Substitutions in an antibody Fv modelled against UPF0122 protein GX864_03605

The target's N-terminal methionine lies in a loop at the head of a helix, offering a binder both a flexible nonpolar side chain and backbone for hydrogen bonding. The target is UPF0122 protein GX864_03605, from the Terrabacteria group, possibly a single domain of it. All structures and binding effects described here are computed predictions, not measurements.

Target sequence: MEEIILLNELYDYYGELLTEKQRFYFEKYYFENLTMQEIAEIESVSKNAVSKQLDTIVKKLKDYEDKLKLKNKKENIRKIINKLDQEVQEEIEKHL

Starting Fv: VH: EVQLLESGGGLVQPGGSLRLSCAASGFIFDDYTMSWVRQAPGKGLEWVSTIFDKRGYTYDAESVKGRFTISRDNSKNTLYLQMNSLRAEDTAVYYCAKIELVSTEDSYTTPLDPWGQGTLVTVSS VL: QSALTQPRSVSGSPGQSVTISCTGTRSDIEDHNSVSWYQQHPGKAPKVIIYDVSKRPSGVPDRFSGSKSGNTASLTISGLQAEDEADYYCSASAERDILFGGGTKVTVL

Predicted starting complex, target first:
């Protein structure tokens, strides 16, 4: 559960930096619950090729976060603003 | 503060349908994964279904797959559970819960925090 | 049935310690640090008291502690108080689902 929730969040930040083909593999597997075998049949490739492609995509998303830290920065800002008036918090949250 | 308020529980006959709602406030609803968890009278907690943030992808427990549909309306800050083909064993208090993704030194963890007060669904003839 | 095994009940006198075990598979407990513990008083919603095996949310007393060894996670309540009388559930994340223990009733004598 935690890995999939993490990848969903990273995909929200960085999914547009992936190729269209990479987004297709990621969304079919993680969002649409297709098995690697089902994706392999659709794409006319081996199951192992799908597995390697998914591993590459996951590594890319994590590498983007490691370098750009958009998720980490948002979380740290939320901890700081939690002490502010509700109205101010909500205004800042719009930009995160 | 963060609040979750379930509604829509009641008495229903086997094979019937019911729709539960969970009104959320005090946080940016769109950004959080949400779950339904149920508790049969005098029994333990059982995970039912999870819906991810604004994309709306879902995972269902095997016991409810094909019968229950979790959904969300982010414009209304509301989580839903559509329950069809209800059975006696679906009798439970249904809780709405927010999933937090917490970074740890080694990994991530997903506590359910907070929970709503629950709404009772009774499936009986 | 529950995927995680807990004792049905434990009891202790005020000021004593009780420990609740939560046993799962290697993939559920040993290989992951996703264990959480929930306290539920009668007629109330569950409340998280331990996450990440051993961490306490703000406002949870330090007499609540968690650990794990192999396939078993443990919740320890030291300095037992009357208000600790409740049901306690362990939880672990699987790949695409959330697992709960069957629950343990703590009785304060």
């Amino acid at each position: 559960m935690e890995e999939i929730i993490l990848l969903n969040e990273l995909y929200d930040y960085y999914g547009e930096l992936l190729t269209e083909k990479q987004r297709f593999y990621f969304e079919k597997y993680y969002f649409e619950n297709l098995t690697m075998q089902e994706i392999a049949e659709i794409e006319s490739v081996s199951k192992n090729a799908v597995s390697k492609q998914l591993d590459t995509i996951v590594k890319k998303l994590k590498d983007y976060e490691d370098k750009l830290k958009l998720k980490n920065k948002k979380e740290n800002i939320r901890k700081i603003i939690n002490k502010l008036d509700q109205e101010v918090q909500e205004e800042i949250e719009k930009h995160l | 503060e963060v609040q979750l308020l379930e509604s829509g529980g009641g008495l229903v006959q086997p094979g019937g349908s019911l729709r539960l709602s969970c009104a959320a406030s005090g946080f940016i609803f769109d950004d959080y994964t949400m779950s339904w968890v149920r508790q049969a009278p005098g029994k333990g907690l059982e995970w039912v279904s999870t819906i991810f943030d604004k994309r709306g992808y879902t995972y269902d427990a095997e016991s409810v797959k094909g019968r229950f549909t979790i959904s969300r309306d982010n414009s209304k800050n509301t989580l839903y559970l559509q329950m069809n083909s209800l059975r006696a064993e679906d009798t439970a208090v249904y809780y709405c819960a927010k999933i937090e993704l917490v970074s740890t030194e080694d990994s991530y963890t997903t506590p359910l925090d907070p929970w709503g007060q629950g709404t009772l669904v009774t499936v009986s003839s | 049935q529950s995927a995680l095994t807990q004792p049905r009940s434990v009891s202790g006198s005020p000021g004593q310690s009780v420990t609740i075990s939560c046993t799962g598979t290697r993939s559920d407990i040993e290989d992951h640090n996703s264990v959480s513990w929930y306290q539920q008083h009668p007629g109330k919603a569950p409340k998280v008291i331990i996450y990440d095996v051993s961490k306490r949310p703000s406002g949870v007393p330090d007499r609540f502690s968690g650990s794990k060894s192999g396939n078993t996670a443990s919740l320890t309540i030291s300095g037992l108080q009357a208000e600790d009388e409740a049901d306690y559930y362990c939880s672990a994340s699987a790949e695409r689902d959330i697992l709960f223990g069957g629950g343990t009733k703590v009785t304060v004598l």

Numbering runs sequentially along each chain. Antibody residues are marked VH or VL, and unmarked residues belong to the target. In the starting model, CDR-L3 holds Met1, CDR-H3 covers Glu2, Ile5 and Leu6, and CDR-H2 extends from Ile4, Asn8 and Asp12 to Phe31 and Asn33. Each round alters the incumbent, the best design so far, and is compared with it.

Round 1 combines VH Asp53Ser, VL Ser34Tyr and VL Ala94Tyr, and is predicted to leave binding essentially unchanged. VH Ser53 retains hydrogen bonding to Asn8 without placing a negative charge near Asp12, and VL Tyr34 rests against Glu2. However, the backbone hydrogen bond from VL position 94 to Met1 disappears. Gains and losses may cancel, and the starting design remains the incumbent.

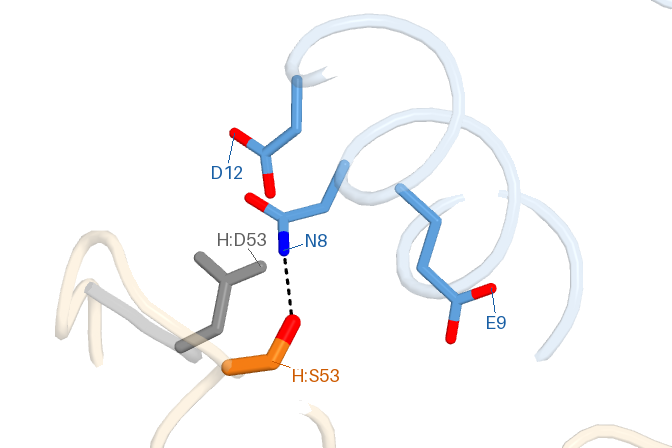
VH Asp53Ser near Asn8, Glu9 and Asp12, with the old side chain gray, the new one orange and target residues blue. These views use one predicted model apiece and draw its polar contacts as dashes; the description keeps to bonds found in a majority of the models.

Round 2 tests VH Lys54Arg, with no appreciable predicted effect. The CDR-H2 lysine only grazes Asp12, and the arginine settles near the similarly charged Lys74 without forming a salt bridge. It is not retained.

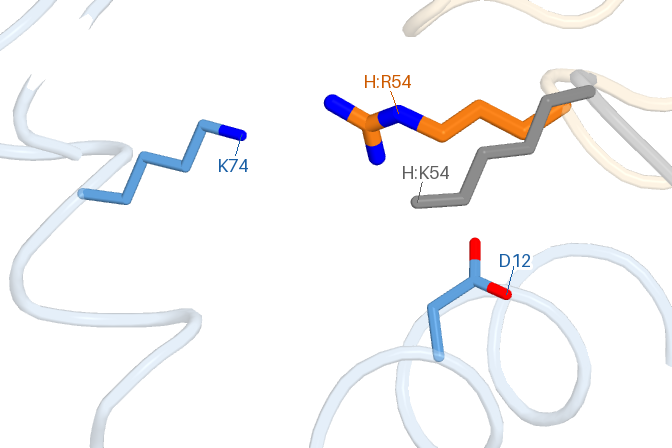
VH Lys54Arg with Asp12 and Lys74.

In round 3, VH Phe52Tyr is likewise predicted to be neutral. The phenylalanine, in CDR-H2, touches Met1, Ile4, Ile5 and Asn8, whereas the tyrosine keeps only the isoleucines. Its added hydroxyl finds no hydrogen-bond partner on the target, and the incumbent stands.

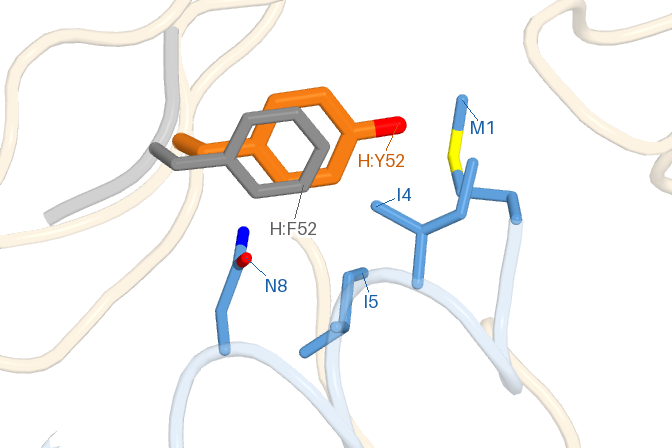
VH Phe52Tyr with Met1, Ile4, Ile5 and Asn8.

VL His32Ser, in round 4, makes no evident difference to predicted binding and is set aside. This CDR-L1 histidine has only a glancing contact with Glu2 and the serine has no stable contact, suggesting a peripheral position.

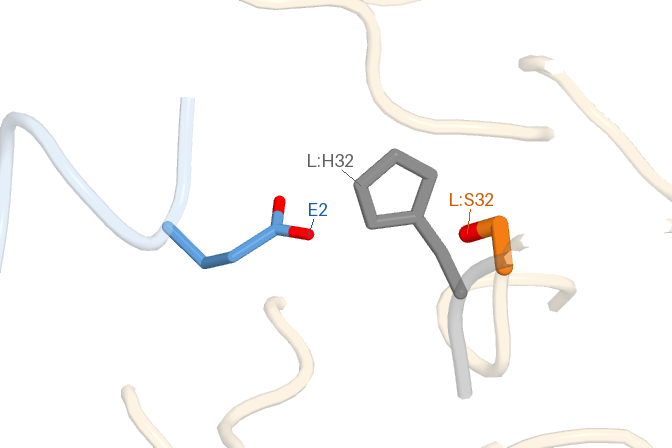
VL His32Ser beside Glu2.

Round 5 introduces VH Asp53Ala, Thr58Ser and Tyr108Leu, a set predicted to strengthen binding. VH Ala53 hydrogen-bonds to Asn8 through its backbone and removes the acid near Asp12. In CDR-H3, VH Leu108 keeps the tyrosine's contact with Leu6 and exchanges Lys71 for Glu2, while VH Ser58 loosens a backbone link to Asn33. Relief of charge repulsion is a plausible contributor, although removing the same acid in round 1 brought no net gain, and no substitution is isolated. All three enter the new incumbent.

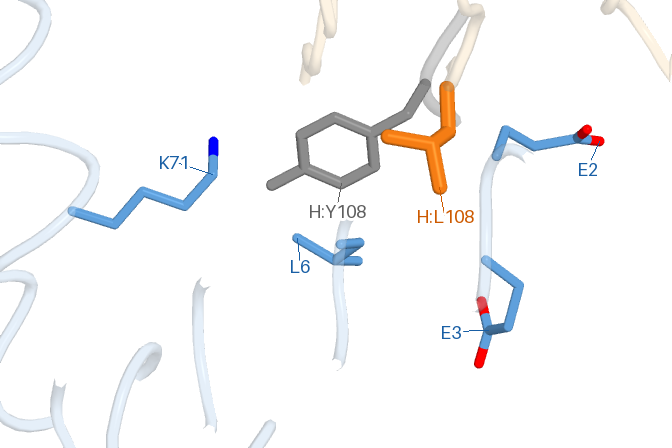
VH Tyr108Leu with Glu2, Glu3, Leu6 and Lys71.

In round 6, VH Ser103Val leaves predicted binding about level. The CDR-H3 serine makes no lasting contact and the valine merely brushes Lys71, probably burying too little surface to matter. The serine stays.

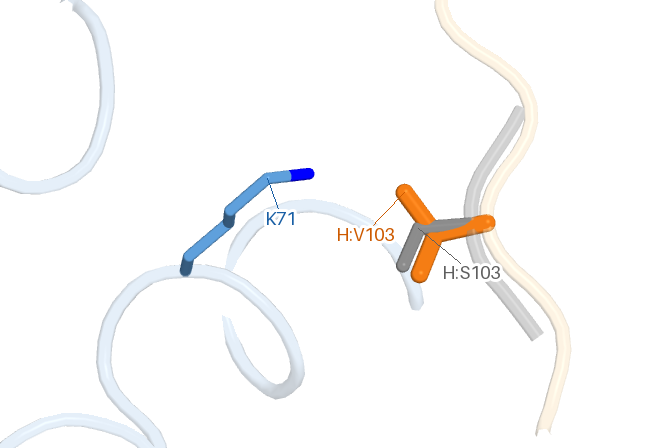
VH Ser103Val near Lys71.

Round 7 makes VH Thr110Val, which is predicted neither to strengthen nor to weaken binding. These similarly shaped side chains both lie against Glu2, so the CDR-H3 hydroxyl appears dispensable. VL Ser93 gains a hydrogen bond to the Met1 backbone, but the incumbent is unchanged.

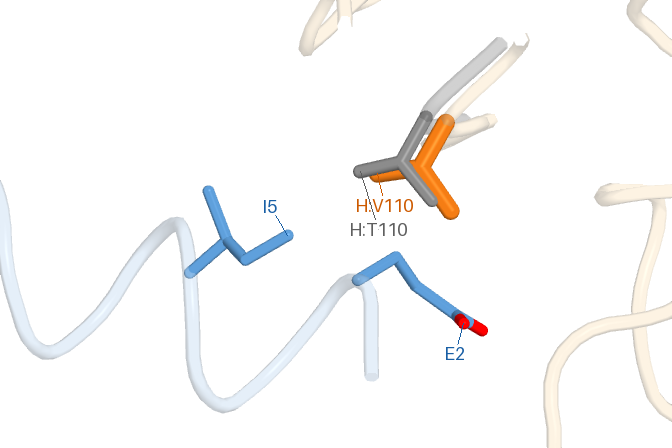
VH Thr110Val with Glu2 and Ile5.

Round 8 brings together VH Tyr59Glu, VL Ser93Asn and VL Ala94Leu, and is predicted to weaken binding. VH Tyr59, in CDR-H2, nestles among Met1, Ile4 and Asn33 and hydrogen-bonds to the Tyr30 backbone, whereas glutamate only skims Met1 and Asn33. The new VL residues preserve the hydrogen bonds to Glu2 and Met1. Loss of the tyrosine is therefore the likeliest cause, though it is not tested alone. The set is discarded.

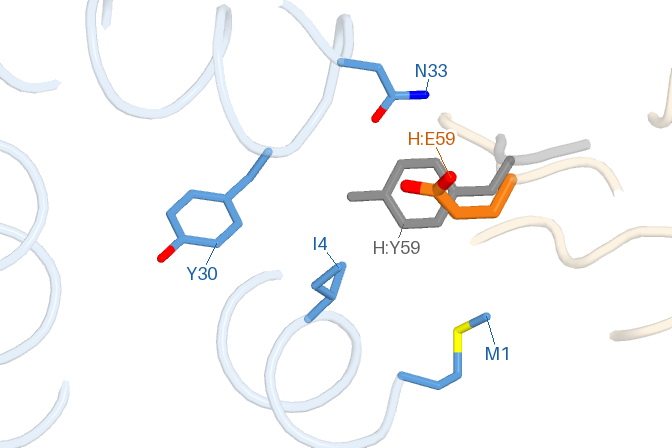
VH Tyr59Glu with Met1, Ile4, Tyr30 and Asn33.

For round 9, VH Phe52His, VH Thr110Ser and VL Ser34His together produce little predicted change. VH Ser110 and VL His34 both add hydrogen bonding to Glu2. VH His52 keeps Ile4, Ile5 and Asn8 but gives up Phe31, which the phenylalanine reaches in this incumbent, and VH Tyr59 loses Met1. The polar gains may only offset the lost packing, and none is adopted.

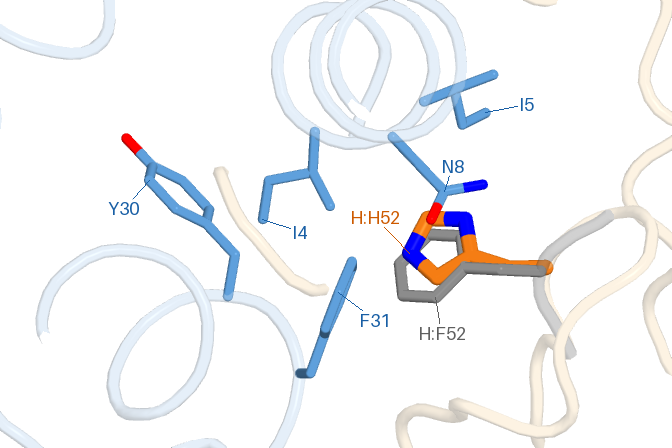
VH Phe52His with Ile4, Ile5, Asn8, Tyr30 and Phe31.

Round 10 applies VH Tyr59Arg, Ile99Glu and Leu101Tyr, which are predicted to weaken binding severely. The complex cannot be modelled reliably, so the new contacts are unknown. In the incumbent, VH Tyr59 adjoins Met1 and Ile4, while VH Ile99 and Leu101 of CDR-H3 cover Ile5, the leucine also meeting Leu6. Placing charges and a larger ring against this nonpolar surface would plausibly disrupt it. The incumbent is kept.

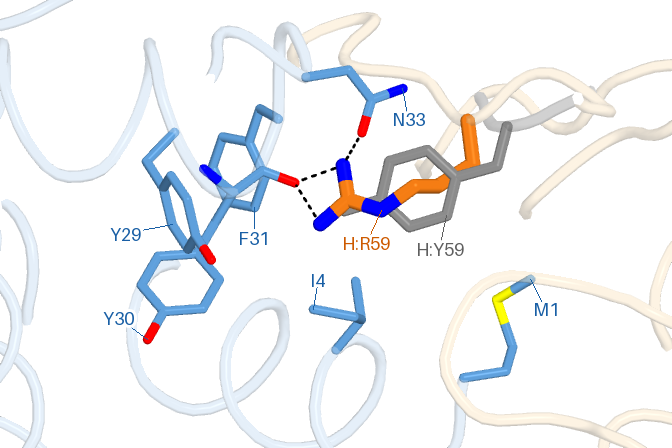
VH Tyr59Arg with Met1, Ile4, Tyr29, Tyr30, Phe31 and Asn33.

In round 11, VH Phe52Leu is predicted to strengthen binding. Leucine meets the same residues as phenylalanine, namely Ile4, Ile5, Asn8 and Phe31, so the contacts alone do not explain the gain. A branched aliphatic chain may fit here more comfortably than the rings tried earlier. This variant becomes the incumbent.

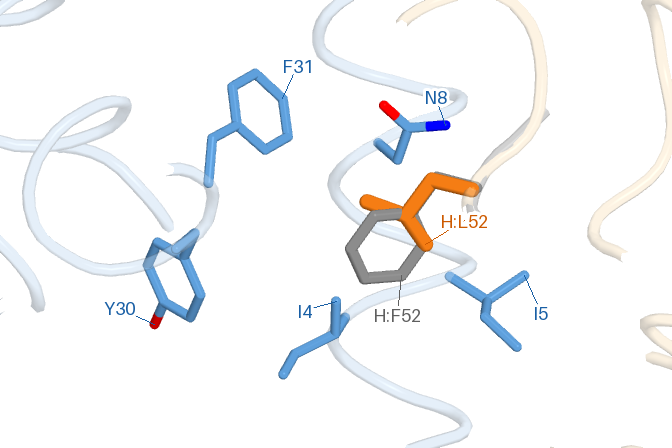
VH Phe52Leu with Ile4, Ile5, Asn8, Tyr30 and Phe31.

Round 12 combines VH Thr33Leu, Leu52Tyr and Ser58Ala, and predicted binding weakens sharply. VH Leu33, in CDR-H1, still touches Ile5, but VH Tyr52 loses Phe31 and VH Ala58 lacks the backbone hydrogen bond to Asn33 that the serine makes in this incumbent. Also lost are the VH Ala53 bond to Asn8 and the contacts of VH Tyr59 with Met1 and VH Ile99 with Ile5. Tyrosine alone was tolerated in place of phenylalanine in round 3, so enlarging VH positions 33 and 52 together may crowd the helix. Nothing is carried forward.

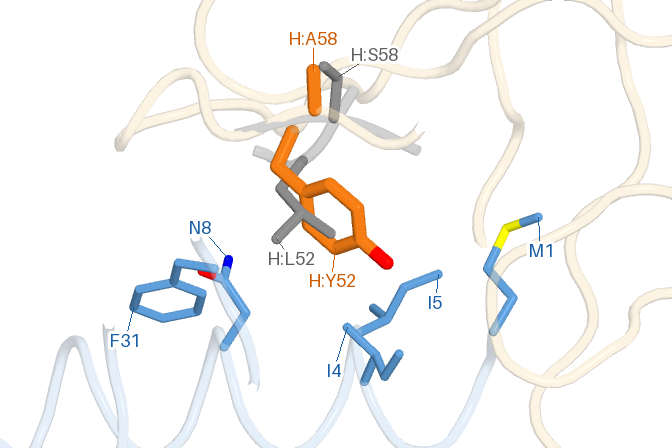
VH Leu52Tyr and Ser58Ala with Met1, Ile4, Ile5, Asn8 and Phe31.

VH Arg55Thr, VH Tyr57Ile and VL Ile98Phe, tested in round 13, are predicted to weaken binding. In CDR-H2, VH Thr55 hydrogen-bonds to Asn8 but forfeits the arginine's salt bridge to Asp12 and its contact with Tyr11. VH Ile57 and VL Phe98 keep their predecessors' partners, Phe31 and Met1 respectively, while VH Ser58 and Tyr59 disengage from Asn33. Either the missing salt bridge or this loosening could be responsible, and the incumbent holds.

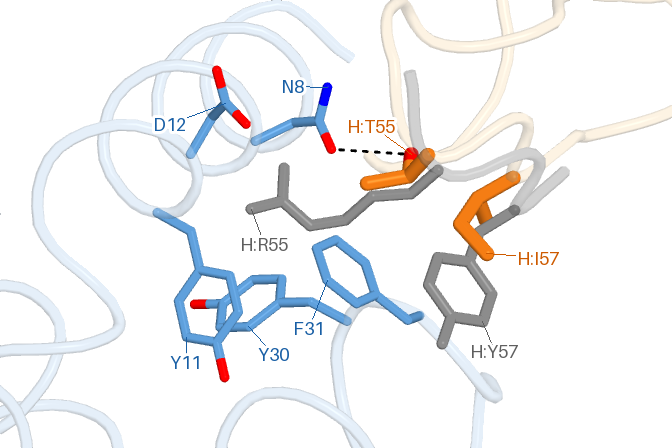
VH Arg55Thr and Tyr57Ile with Asn8, Tyr11, Asp12, Tyr30 and Phe31.

Round 14 makes VH Thr33Ser, Lys54Arg and Tyr57Ser, and the combination is predicted to strengthen binding. VH Lys54 by now forms a salt bridge with Asp12, though close to Lys74; the arginine bridges both Glu9 and Asp12 without that unfavorable neighbor. VH Ser57 stays against Phe31 and adds a hydrogen bond to its backbone, and VH Ser33 maintains contact with Ile5. Some packing is lost, including that of VH Leu52 with Ile5. Because VH Lys54Arg was neutral in round 2, any benefit from it probably depends on its changed surroundings. All three join the incumbent.

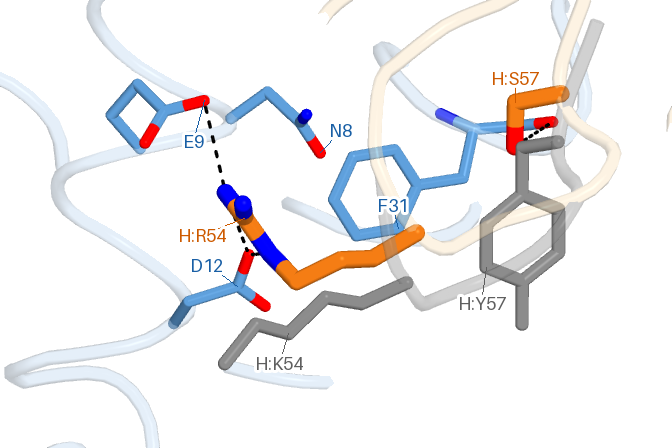
VH Lys54Arg and Tyr57Ser with Asn8, Glu9, Asp12 and Phe31.

Round 15 tests VH Arg55Phe, Leu101Phe and Leu108Thr, which are predicted to weaken binding markedly. VH Phe55 makes broad contact but can supply neither the salt bridge to Asp12 nor the hydrogen bond to Asn8. VH Phe101 keeps Ile5 and Leu6 while trading Glu9 for Lys71, and the shorter VH Thr108 scarcely reaches Glu2 and Leu6. Added aromatic surface apparently fails to compensate for these losses, and the set is dropped.

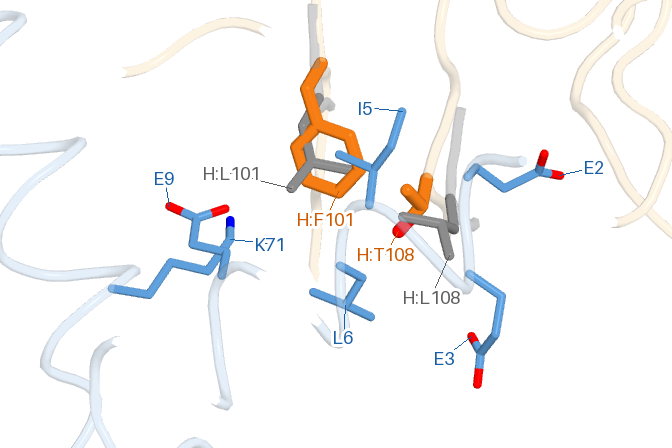
VH Leu101Phe and Leu108Thr with Glu2, Glu3, Ile5, Leu6, Glu9 and Lys71.

In round 16, VH Leu52Val, VH Ile99Leu and VL Glu95Gln are predicted to weaken binding substantially. VH Val52 retains Asn8 but falls short of Ile4 and Phe31, and VH Leu99 largely withdraws from Ile5. VL Gln95 keeps the backbone bond to Met1 but loses the glutamate's hydrogen bond to Tyr29. VH Ala53 and Arg55 also lose their bonds to Asn8. Although individually conservative, these substitutions seem to undo a close fit, and none is kept.

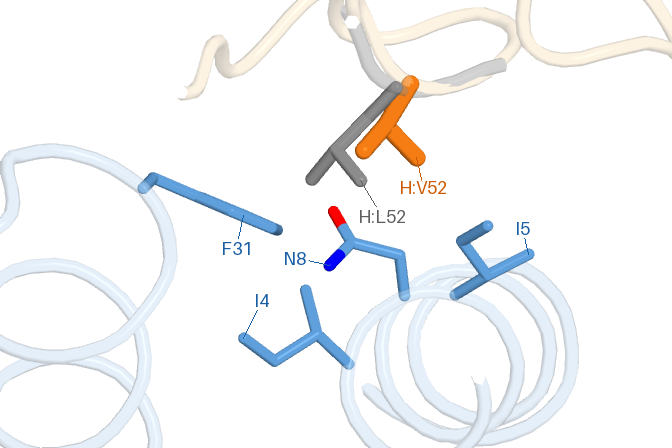
VH Leu52Val with Ile4, Ile5, Asn8 and Phe31.

Round 17 introduces VL Ser93Gly, with predicted binding much as before. The CDR-L3 serine's packing against Met1 and Glu2 gives way to a backbone hydrogen bond with Glu2, and VH Tyr59 loses Asn33. The exchange appears roughly even, so the incumbent remains.

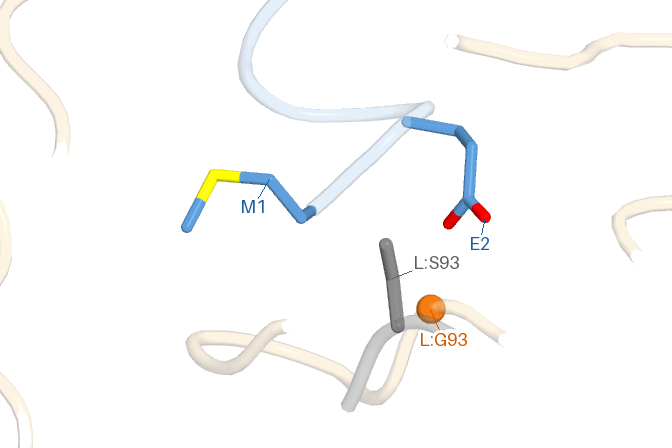
VL Ser93Gly with Met1 and Glu2.

The best design overall is that of round 14, which has a confidently modelled interface and is predicted to bind far more strongly than the start. It carries VH Thr33Ser, Phe52Leu, Asp53Ala, Lys54Arg, Tyr57Ser, Thr58Ser and Tyr108Leu, with VL unchanged.

Final Fv: VH: EVQLLESGGGLVQPGGSLRLSCAASGFIFDDYSMSWVRQAPGKGLEWVSTILARRGSSYDAESVKGRFTISRDNSKNTLYLQMNSLRAEDTAVYYCAKIELVSTEDSLTTPLDPWGQGTLVTVSS VL: QSALTQPRSVSGSPGQSVTISCTGTRSDIEDHNSVSWYQQHPGKAPKVIIYDVSKRPSGVPDRFSGSKSGNTASLTISGLQAEDEADYYCSASAERDILFGGGTKVTVL

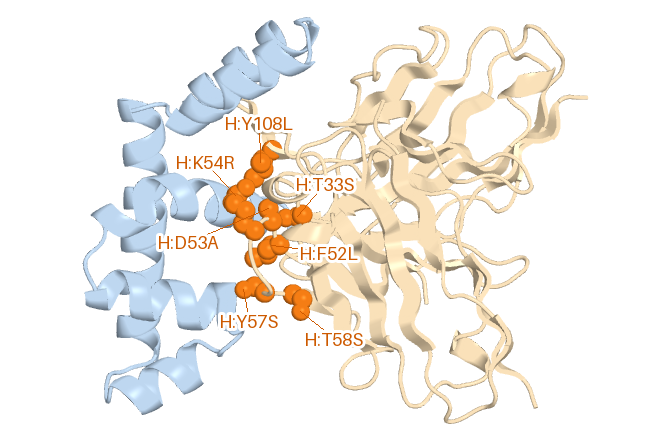
The final complex, with the target pale blue, the Fv pale orange and side chains that differ from the start as orange spheres.

For this target, the predictions favor closely fitted nonpolar side chains over the N-terminal helix. Leucine at VH 52, the only gain isolated by a single substitution, spans Ile4, Asn8 and Phe31. VH Ile99, Leu101 and Leu108 cover Ile5 and Leu6, while VH Tyr59 joins Met1 and Ile4 to the Tyr30 backbone. Met1 is further enclosed by VH Trp47, VH Thr50 and VL Ile98, and held by backbone hydrogen bonds from VL Ala94 and Glu95.

Around this core, the models favor arginines at VH 54 and 55 facing Glu9 and Asp12, a small uncharged residue at VH 53, and serines at VH 57 and 58 hydrogen-bonding to Phe31 and Asn33. They argue against charged residues at VH 59 or 99, loss of VH Arg55, shorter side chains at VH 52 or 108, and combined bulk at VH 33 and 52, although each of these cautions rests on grouped substitutions. Extra hydrogen bonds to Glu2 and changes at the rim bring no evident predicted benefit.